Scientist: A tryptophan sits on a loop at this site on avidin from Parashewanella.

The target's sequence is MKRLFHIAIFALSFTSLNTFCQSNFGARRLIGTWKNERGSTLTITQTENDDFIGTFITAVADTKSCIGYPIPFKGSSNGNALAISMSLKDCGSPTTIAMVGNVSKDNKTLDTIYLVQNKGLDSWKARITGHDLYFNVN

The starting minibinder, 65 residues long, is DDDDYTYTIDDLLSFFGSREELLEFLKKAYKFFKSLENATTNEDDRKYYKEFREFIQQLLAAFII

This is the structural model for those sequences.
Amino acid sequence: MKRLFHIAIFALSFTSLNTFCQSNFGARRLIGTWKNERGSTLTITQTENDDFIGTFITAVADTKSCIGYPIPFKGSSNGNALAISMSLKDCGSPTTIAMVGNVSKDNKTLDTIYLVQNKGLDSWKARITGHDLYFNVN
Amino acid sequence: DDDDYTYTIDDLLSFFGSREELLEFLKKAYKFFKSLENATTNEDDRKYYKEFREFIQQLLAAFII
């Protein structure tokens, strides 16, 4: 008459183990899709320690061939801090983008400052900066 | 230096009601300065129109995010 008791104890043990599995992998907690207010996405697909790669897809662009076009990016993390770089040449934009950001403690938001640089322009005047906020869609 | 200029999209958005309004303004300004650049016969004026057009083009590039 103790089989139901042993099953309940075993089930509780499994739930505790699942909670611990996510905290031990460098950049792995960043894997997933991060979406800004305009619908553009940073999708982190693979990590190696604190380094990561993924795909940027913009929902908005002056260069129409870039809308919906998957652009590869590379990045590095240090705790909740990260940096990302990408080139948009493959979709016909003259642009490179660099970002630095901060991931919230609850892993829900990524707060960024970005730099946009066009090719073929003289000087730092071609460099534009802005602020952008991404939300984890998971 | 007079050439040391950094411009933020966030500062521009503070003067407009929306991202869409800013984008519409920038597209119109691009066409306007491009037209002046093409039409003028004064080389000094053409240089200024080109510089303004190029600056607007850089701001438009930031709408890739």

How do they meet?

Colleague: All structures and binding changes here are computed predictions, not laboratory measurements. That tryptophan is target W124. Nearby, the binder's strand pairs with target T129, while its third helix lies against target I128. The last binder residue, I65, hydrogen-bonds through its backbone to target N36, R38 and S40.

Scientist: What does L59V+F63H+I64F do in the first trial?

Colleague: Predicted binding is weaker. In the third helix, L59 originally touches target I128, F63 grazes target V60 to D62, and I64 meets target A61, C66 and L88. The variant cannot be placed reliably, so the cause is unclear.

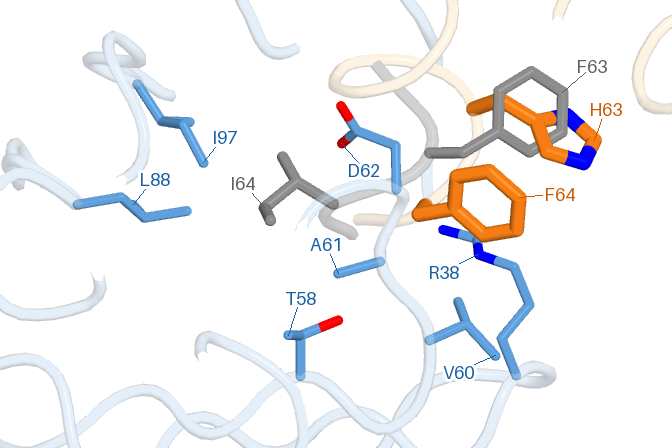
I64F+F63H beside target T58, A61 and L88, with old side chains gray, new ones orange and target residues blue. The close-ups each come from a single predicted structure, whose polar contacts are dashed; the text follows the consensus of the predictions, so the two can differ.

Scientist: And I65L?

Colleague: It scores level with the start, which stays. Leucine keeps the backbone bonds and the packing against target I97 and Y114, and adds target F56 without evident benefit.

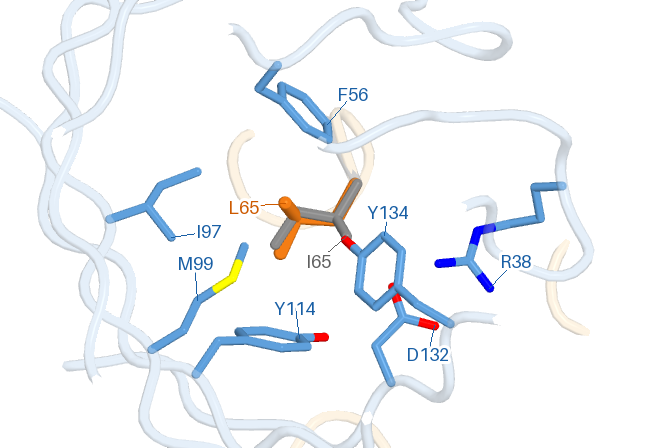
I65L among target F56, I97 and Y114.

Scientist: What about E54Q?

Colleague: Predicted affinity is about the same, so the edit is dropped. Charged or neutral, this third-helix residue rests against target L121.

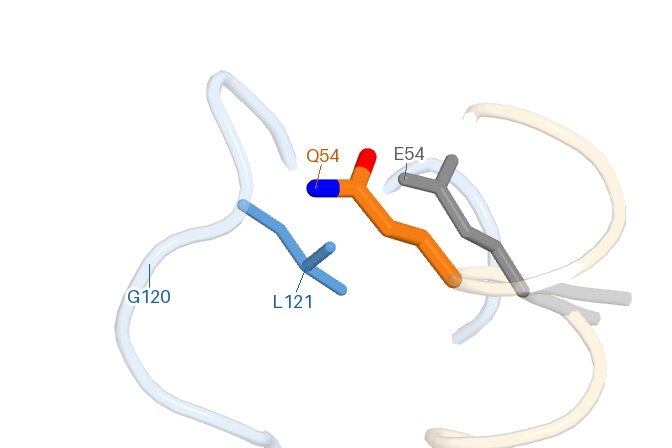
E54Q beside target G120 and L121.

Scientist: How does K27Y+L60Y+A62I fare?

Colleague: It scores below the start. Originally, L60 touches target D62, K27 grazes it, and A62 skims target Y114, V116 and I128. Larger side chains may crowd these spots, but there is no dependable pose to confirm that.

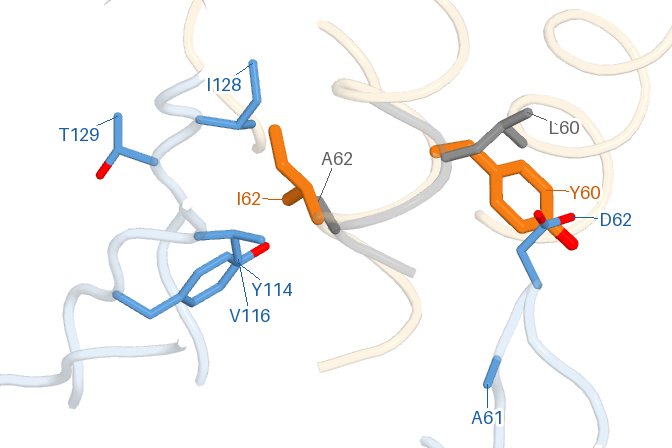
A62I+L60Y laid onto the earlier pose, near target D62, Y114 and I128.

Scientist: And D4V+Y5R+I65H?

Colleague: It is expected to be a weaker binder. D4 and Y5 only brush target W124 and K125, whereas I65 nestles against target I97 and Y114. Polar histidine may suit that hydrophobic pocket poorly, though the pose is uncertain and no edit is isolated.

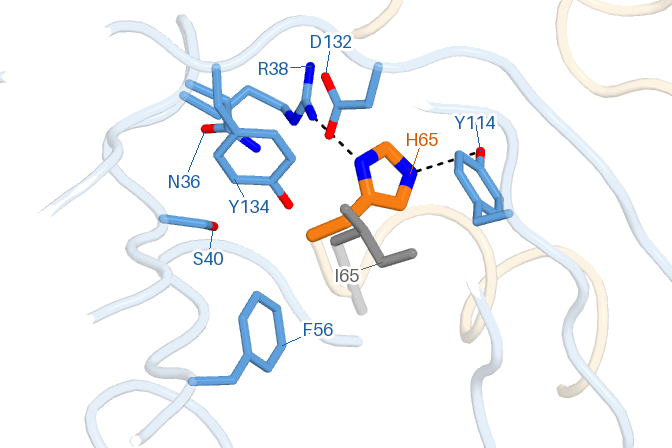
I65H near target N36, F56 and Y114.

Scientist: What comes of Q57E+I64M+I65L?

Colleague: Predicted affinity is higher, making this the best design so far. Where Q57 hardly reaches target N118, E57 hydrogen-bonds to it and touches target P94. M64 trades target A61 and L88 for C91, and L65 adds target F56 and M99. Since I65L alone is neutral, the gain probably needs the other edits or their combination.

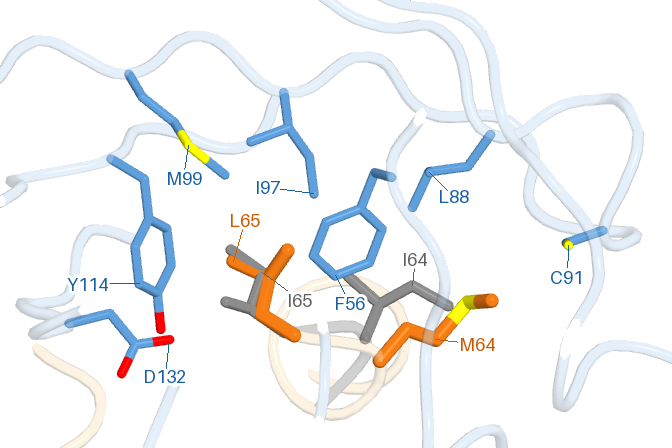
I65L+I64M among target F56, C91 and M99.

Scientist: What does I9F do on top of that?

Colleague: It is predicted to bind more tightly, and is kept. This first-helix position retains its backbone bond to target T129, while binder L23 now meets target D62 and binder M64 meets target A61. The ring gains no contact itself, so its role is unexplained.

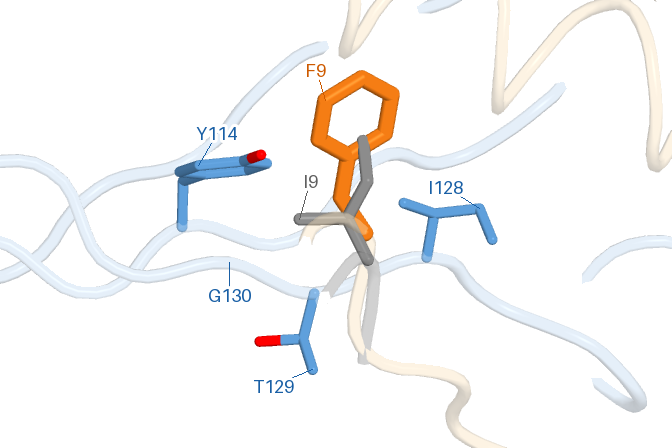
I9F near target Y114, I128 and T129.

Scientist: And L23M+Q58N+A62G?

Colleague: Predicted binding is far weaker. M23 still touches target D62, but the shorter N58 loses target V116 and I128 despite keeping its hydrogen bonds, and G62 loses target Y114. Reduced packing is a plausible cause, and glycine may also loosen the helix.

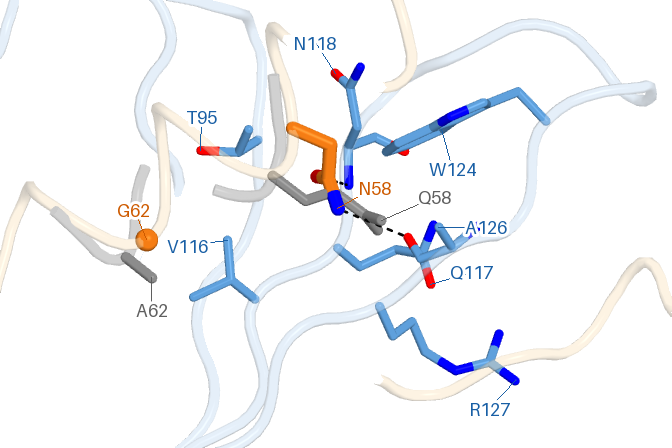
Q58N+A62G near target V116, N118 and A126.

Scientist: How about E57Q+L59I+L65I?

Colleague: It scores far below the best design so far. Q57 loses the bond to target N118, I65 loses target F56 and M99, and I59 still touches target I128. Isoleucine and leucine are interchangeable at 65 in the starting design, so the cost may depend on context or the accompanying edits.

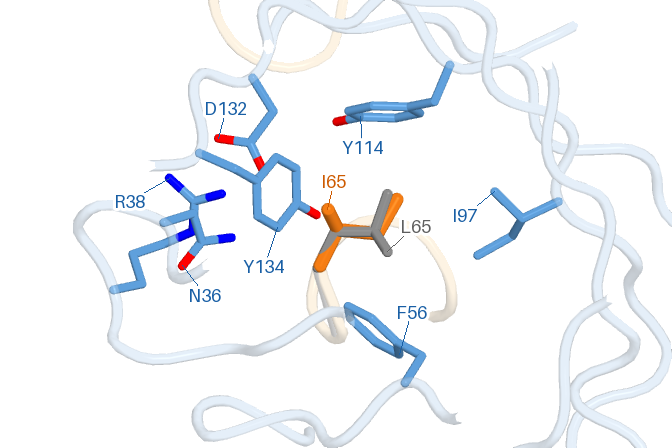
L65I among target F56, I97 and Y114.

Scientist: And L12S+E54N+M64L?

Colleague: Predicted affinity is much lower. L64 keeps target A61 but loses target L88 and C91. S12 gives up a faint contact with target I128, while N54 still bonds to target N118. Leucine's shorter reach may matter, as may a polar serine in the first helix.

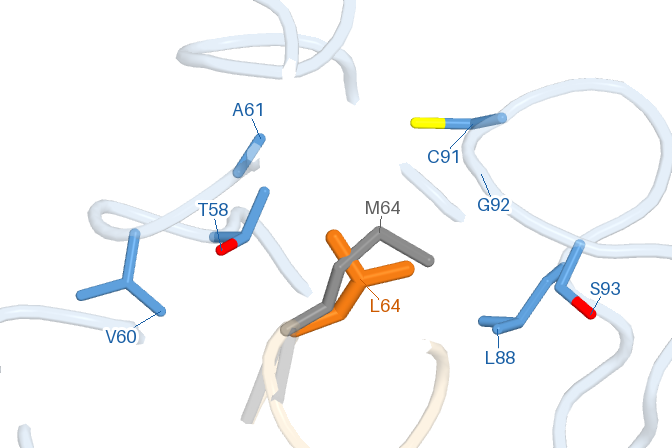
M64L near target A61, L88 and C91.

Scientist: What happens with L65N alone?

Colleague: It is predicted to bind far more weakly. Leucine lies against target F56, I97, M99 and Y114, whereas the asparagine variant has no trustworthy pose. The side chains are similar in size, which suggests the pocket disfavors a polar amide.

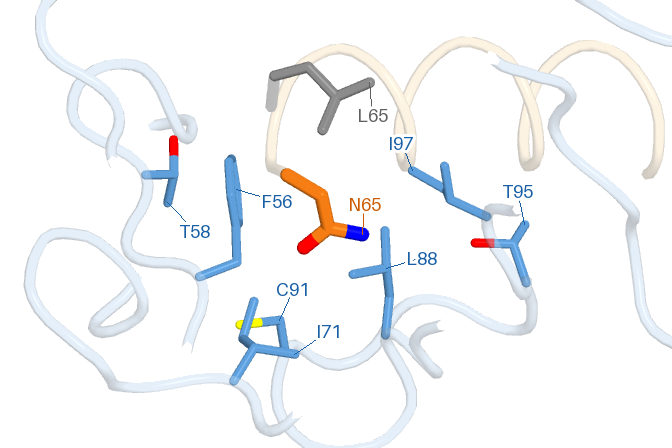
L65N laid onto the earlier pose, near target F56, L88 and I97.

Scientist: And T6A+E54A+E57Q?

Colleague: Predicted binding is essentially unchanged, and the edits are not kept. A6 still touches target T129, and A54 keeps the backbone bond to target N118. This time Q57 also bonds to N118, so a charge at 57 appears dispensable.

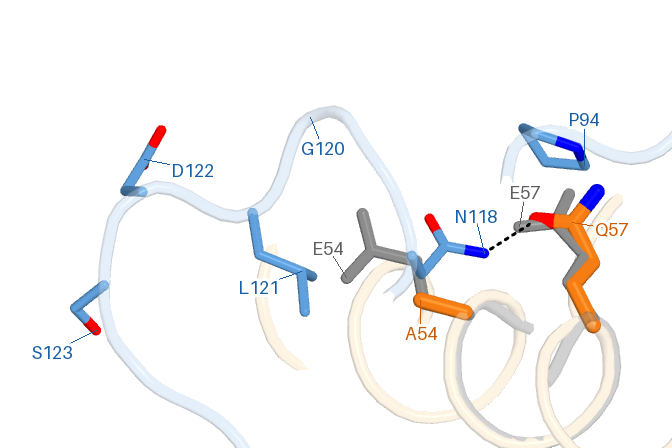
E54A+E57Q near target P94, N118 and L121.

Scientist: What does T8S+E51R+Q58M give?

Colleague: Predicted binding is stronger, and all three carry forward. R51 leans on target W124 and removes an acid from beside target D122. M58 gives up glutamine's hydrogen bonds but adds target Q117 and R127 to its packing. Position 8 still only skims target T129. Less repulsion and broader packing could both contribute.

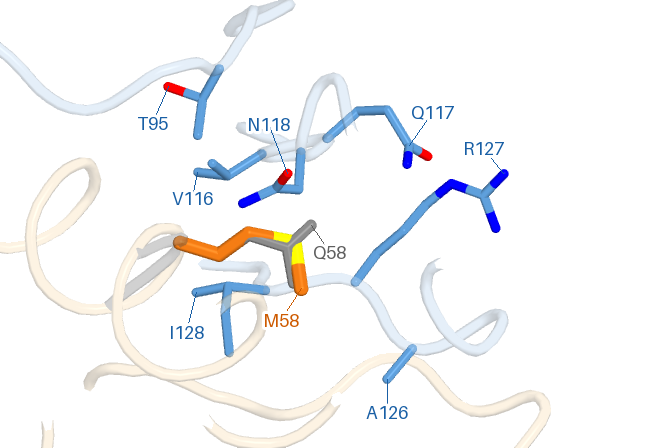
Q58M among target V116, Q117, R127 and I128.

Scientist: And E54D+E57K+L65Q?

Colleague: It is expected to be a much weaker binder. Beforehand, E54 and E57 both bond to target N118, and L65 occupies the hydrophobic pocket. The new contacts are uncertain, but another polar residue at 65 is a likely contributor.

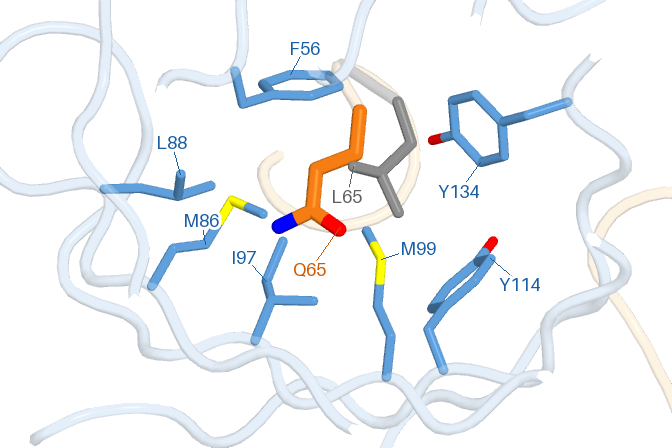
L65Q laid onto the earlier pose, near target F56, M99 and Y114.

Scientist: What about T40S?

Colleague: It scores about the same and is left out. Neither side chain in this binder loop makes lasting contact with the target.

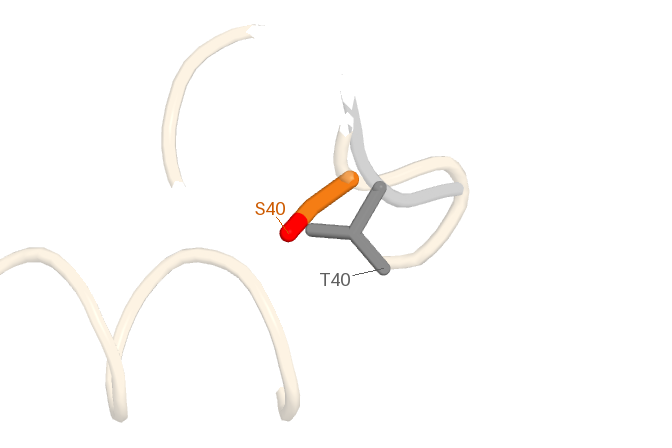
T40S, with no target residue close enough to draw.

Scientist: And K50R?

Colleague: Predicted affinity holds steady, so lysine stays. Its salt bridge to target D122 fades to a glancing contact with arginine, suggesting that the bridge contributes little.

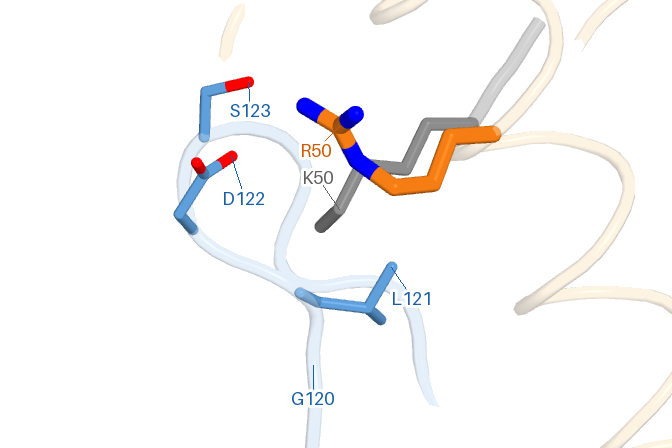
K50R near target L121 and D122.

Scientist: How does M64F do?

Colleague: Predicted binding is comparable, and methionine remains. Phenylalanine keeps target T58 and C91, loses target A61, and adds target F56, C66, I71 and L88. There seems to be room for a ring, though the extra contacts bring no advantage.

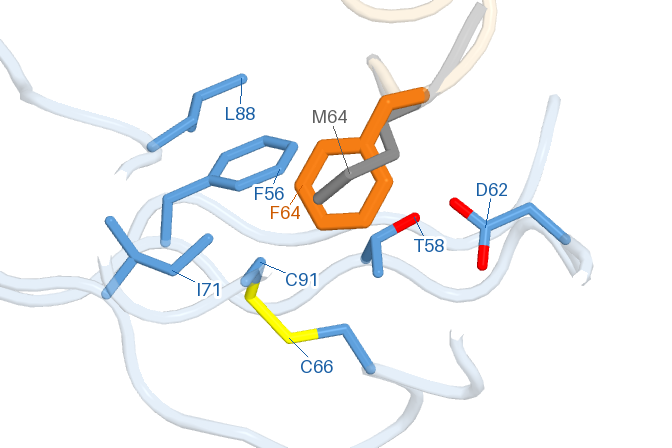
M64F among target F56, I71, L88 and C91.

Scientist: And F52L+A62T+L65I?

Colleague: It scores below the best design so far. L52 loses a light touch on target W124, while T62 adds target I128 and binder M58 loses it. I65 gives up target F56 and M99 and its bond to target R38. A poorer terminal fit may contribute, but the edits cannot be separated.

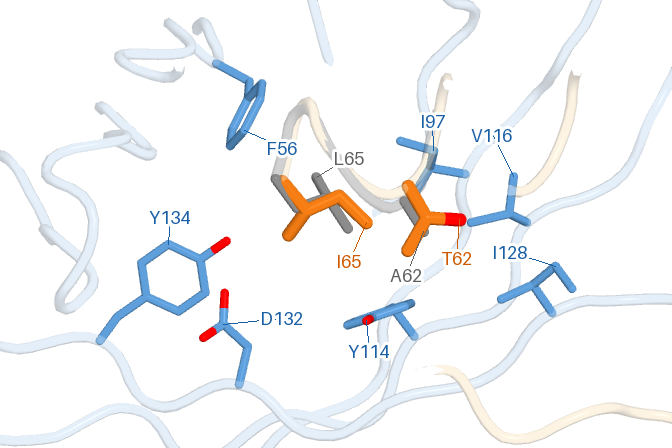
L65I+A62T near target F56, Y114 and I128.

Scientist: Which design is best overall?

Colleague: The one carrying T8S+I9F+E51R+Q57E+Q58M+I64M+I65L. Its predicted affinity is far higher than the start's, and its interface is modelled confidently.

Its sequence is DDDDYTYSFDDLLSFFGSREELLEFLKKAYKFFKSLENATTNEDDRKYYKRFREFIEMLLAAFML

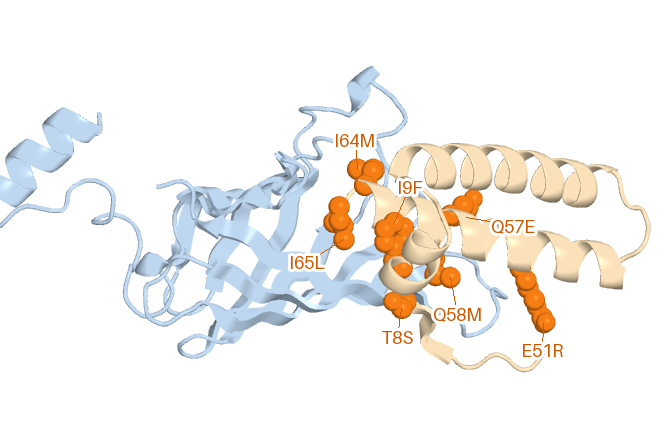
The final complex, with the target pale blue, the binder pale orange and side chains that differ from the start as orange spheres.

Scientist: So what does this target want from a binder?

Colleague: The predictions favor a helix ending in hydrophobic residues. Binder L65 packs against target F56, I97, M99 and Y114 while its backbone bonds to target N36, R38 and S40. Position 64 takes methionine or phenylalanine, both of which reach target C91.

Along that helix, they favor a combination of M58 against target V116 and I128, alanine at 62 beside target Y114, a side chain at 57 that hydrogen-bonds to target N118, and R51 on target W124, although none of these is tested alone. The binder's strand pairs with the backbone of target R127 and T129, and phenylalanine is preferred to isoleucine at binder position 9.

The clearest thing to avoid is a polar side chain at 65. More tentatively, the predictions disfavor shortening 58 or 64, glycine or branched residues at 62, and an acid at 51 beside target D122.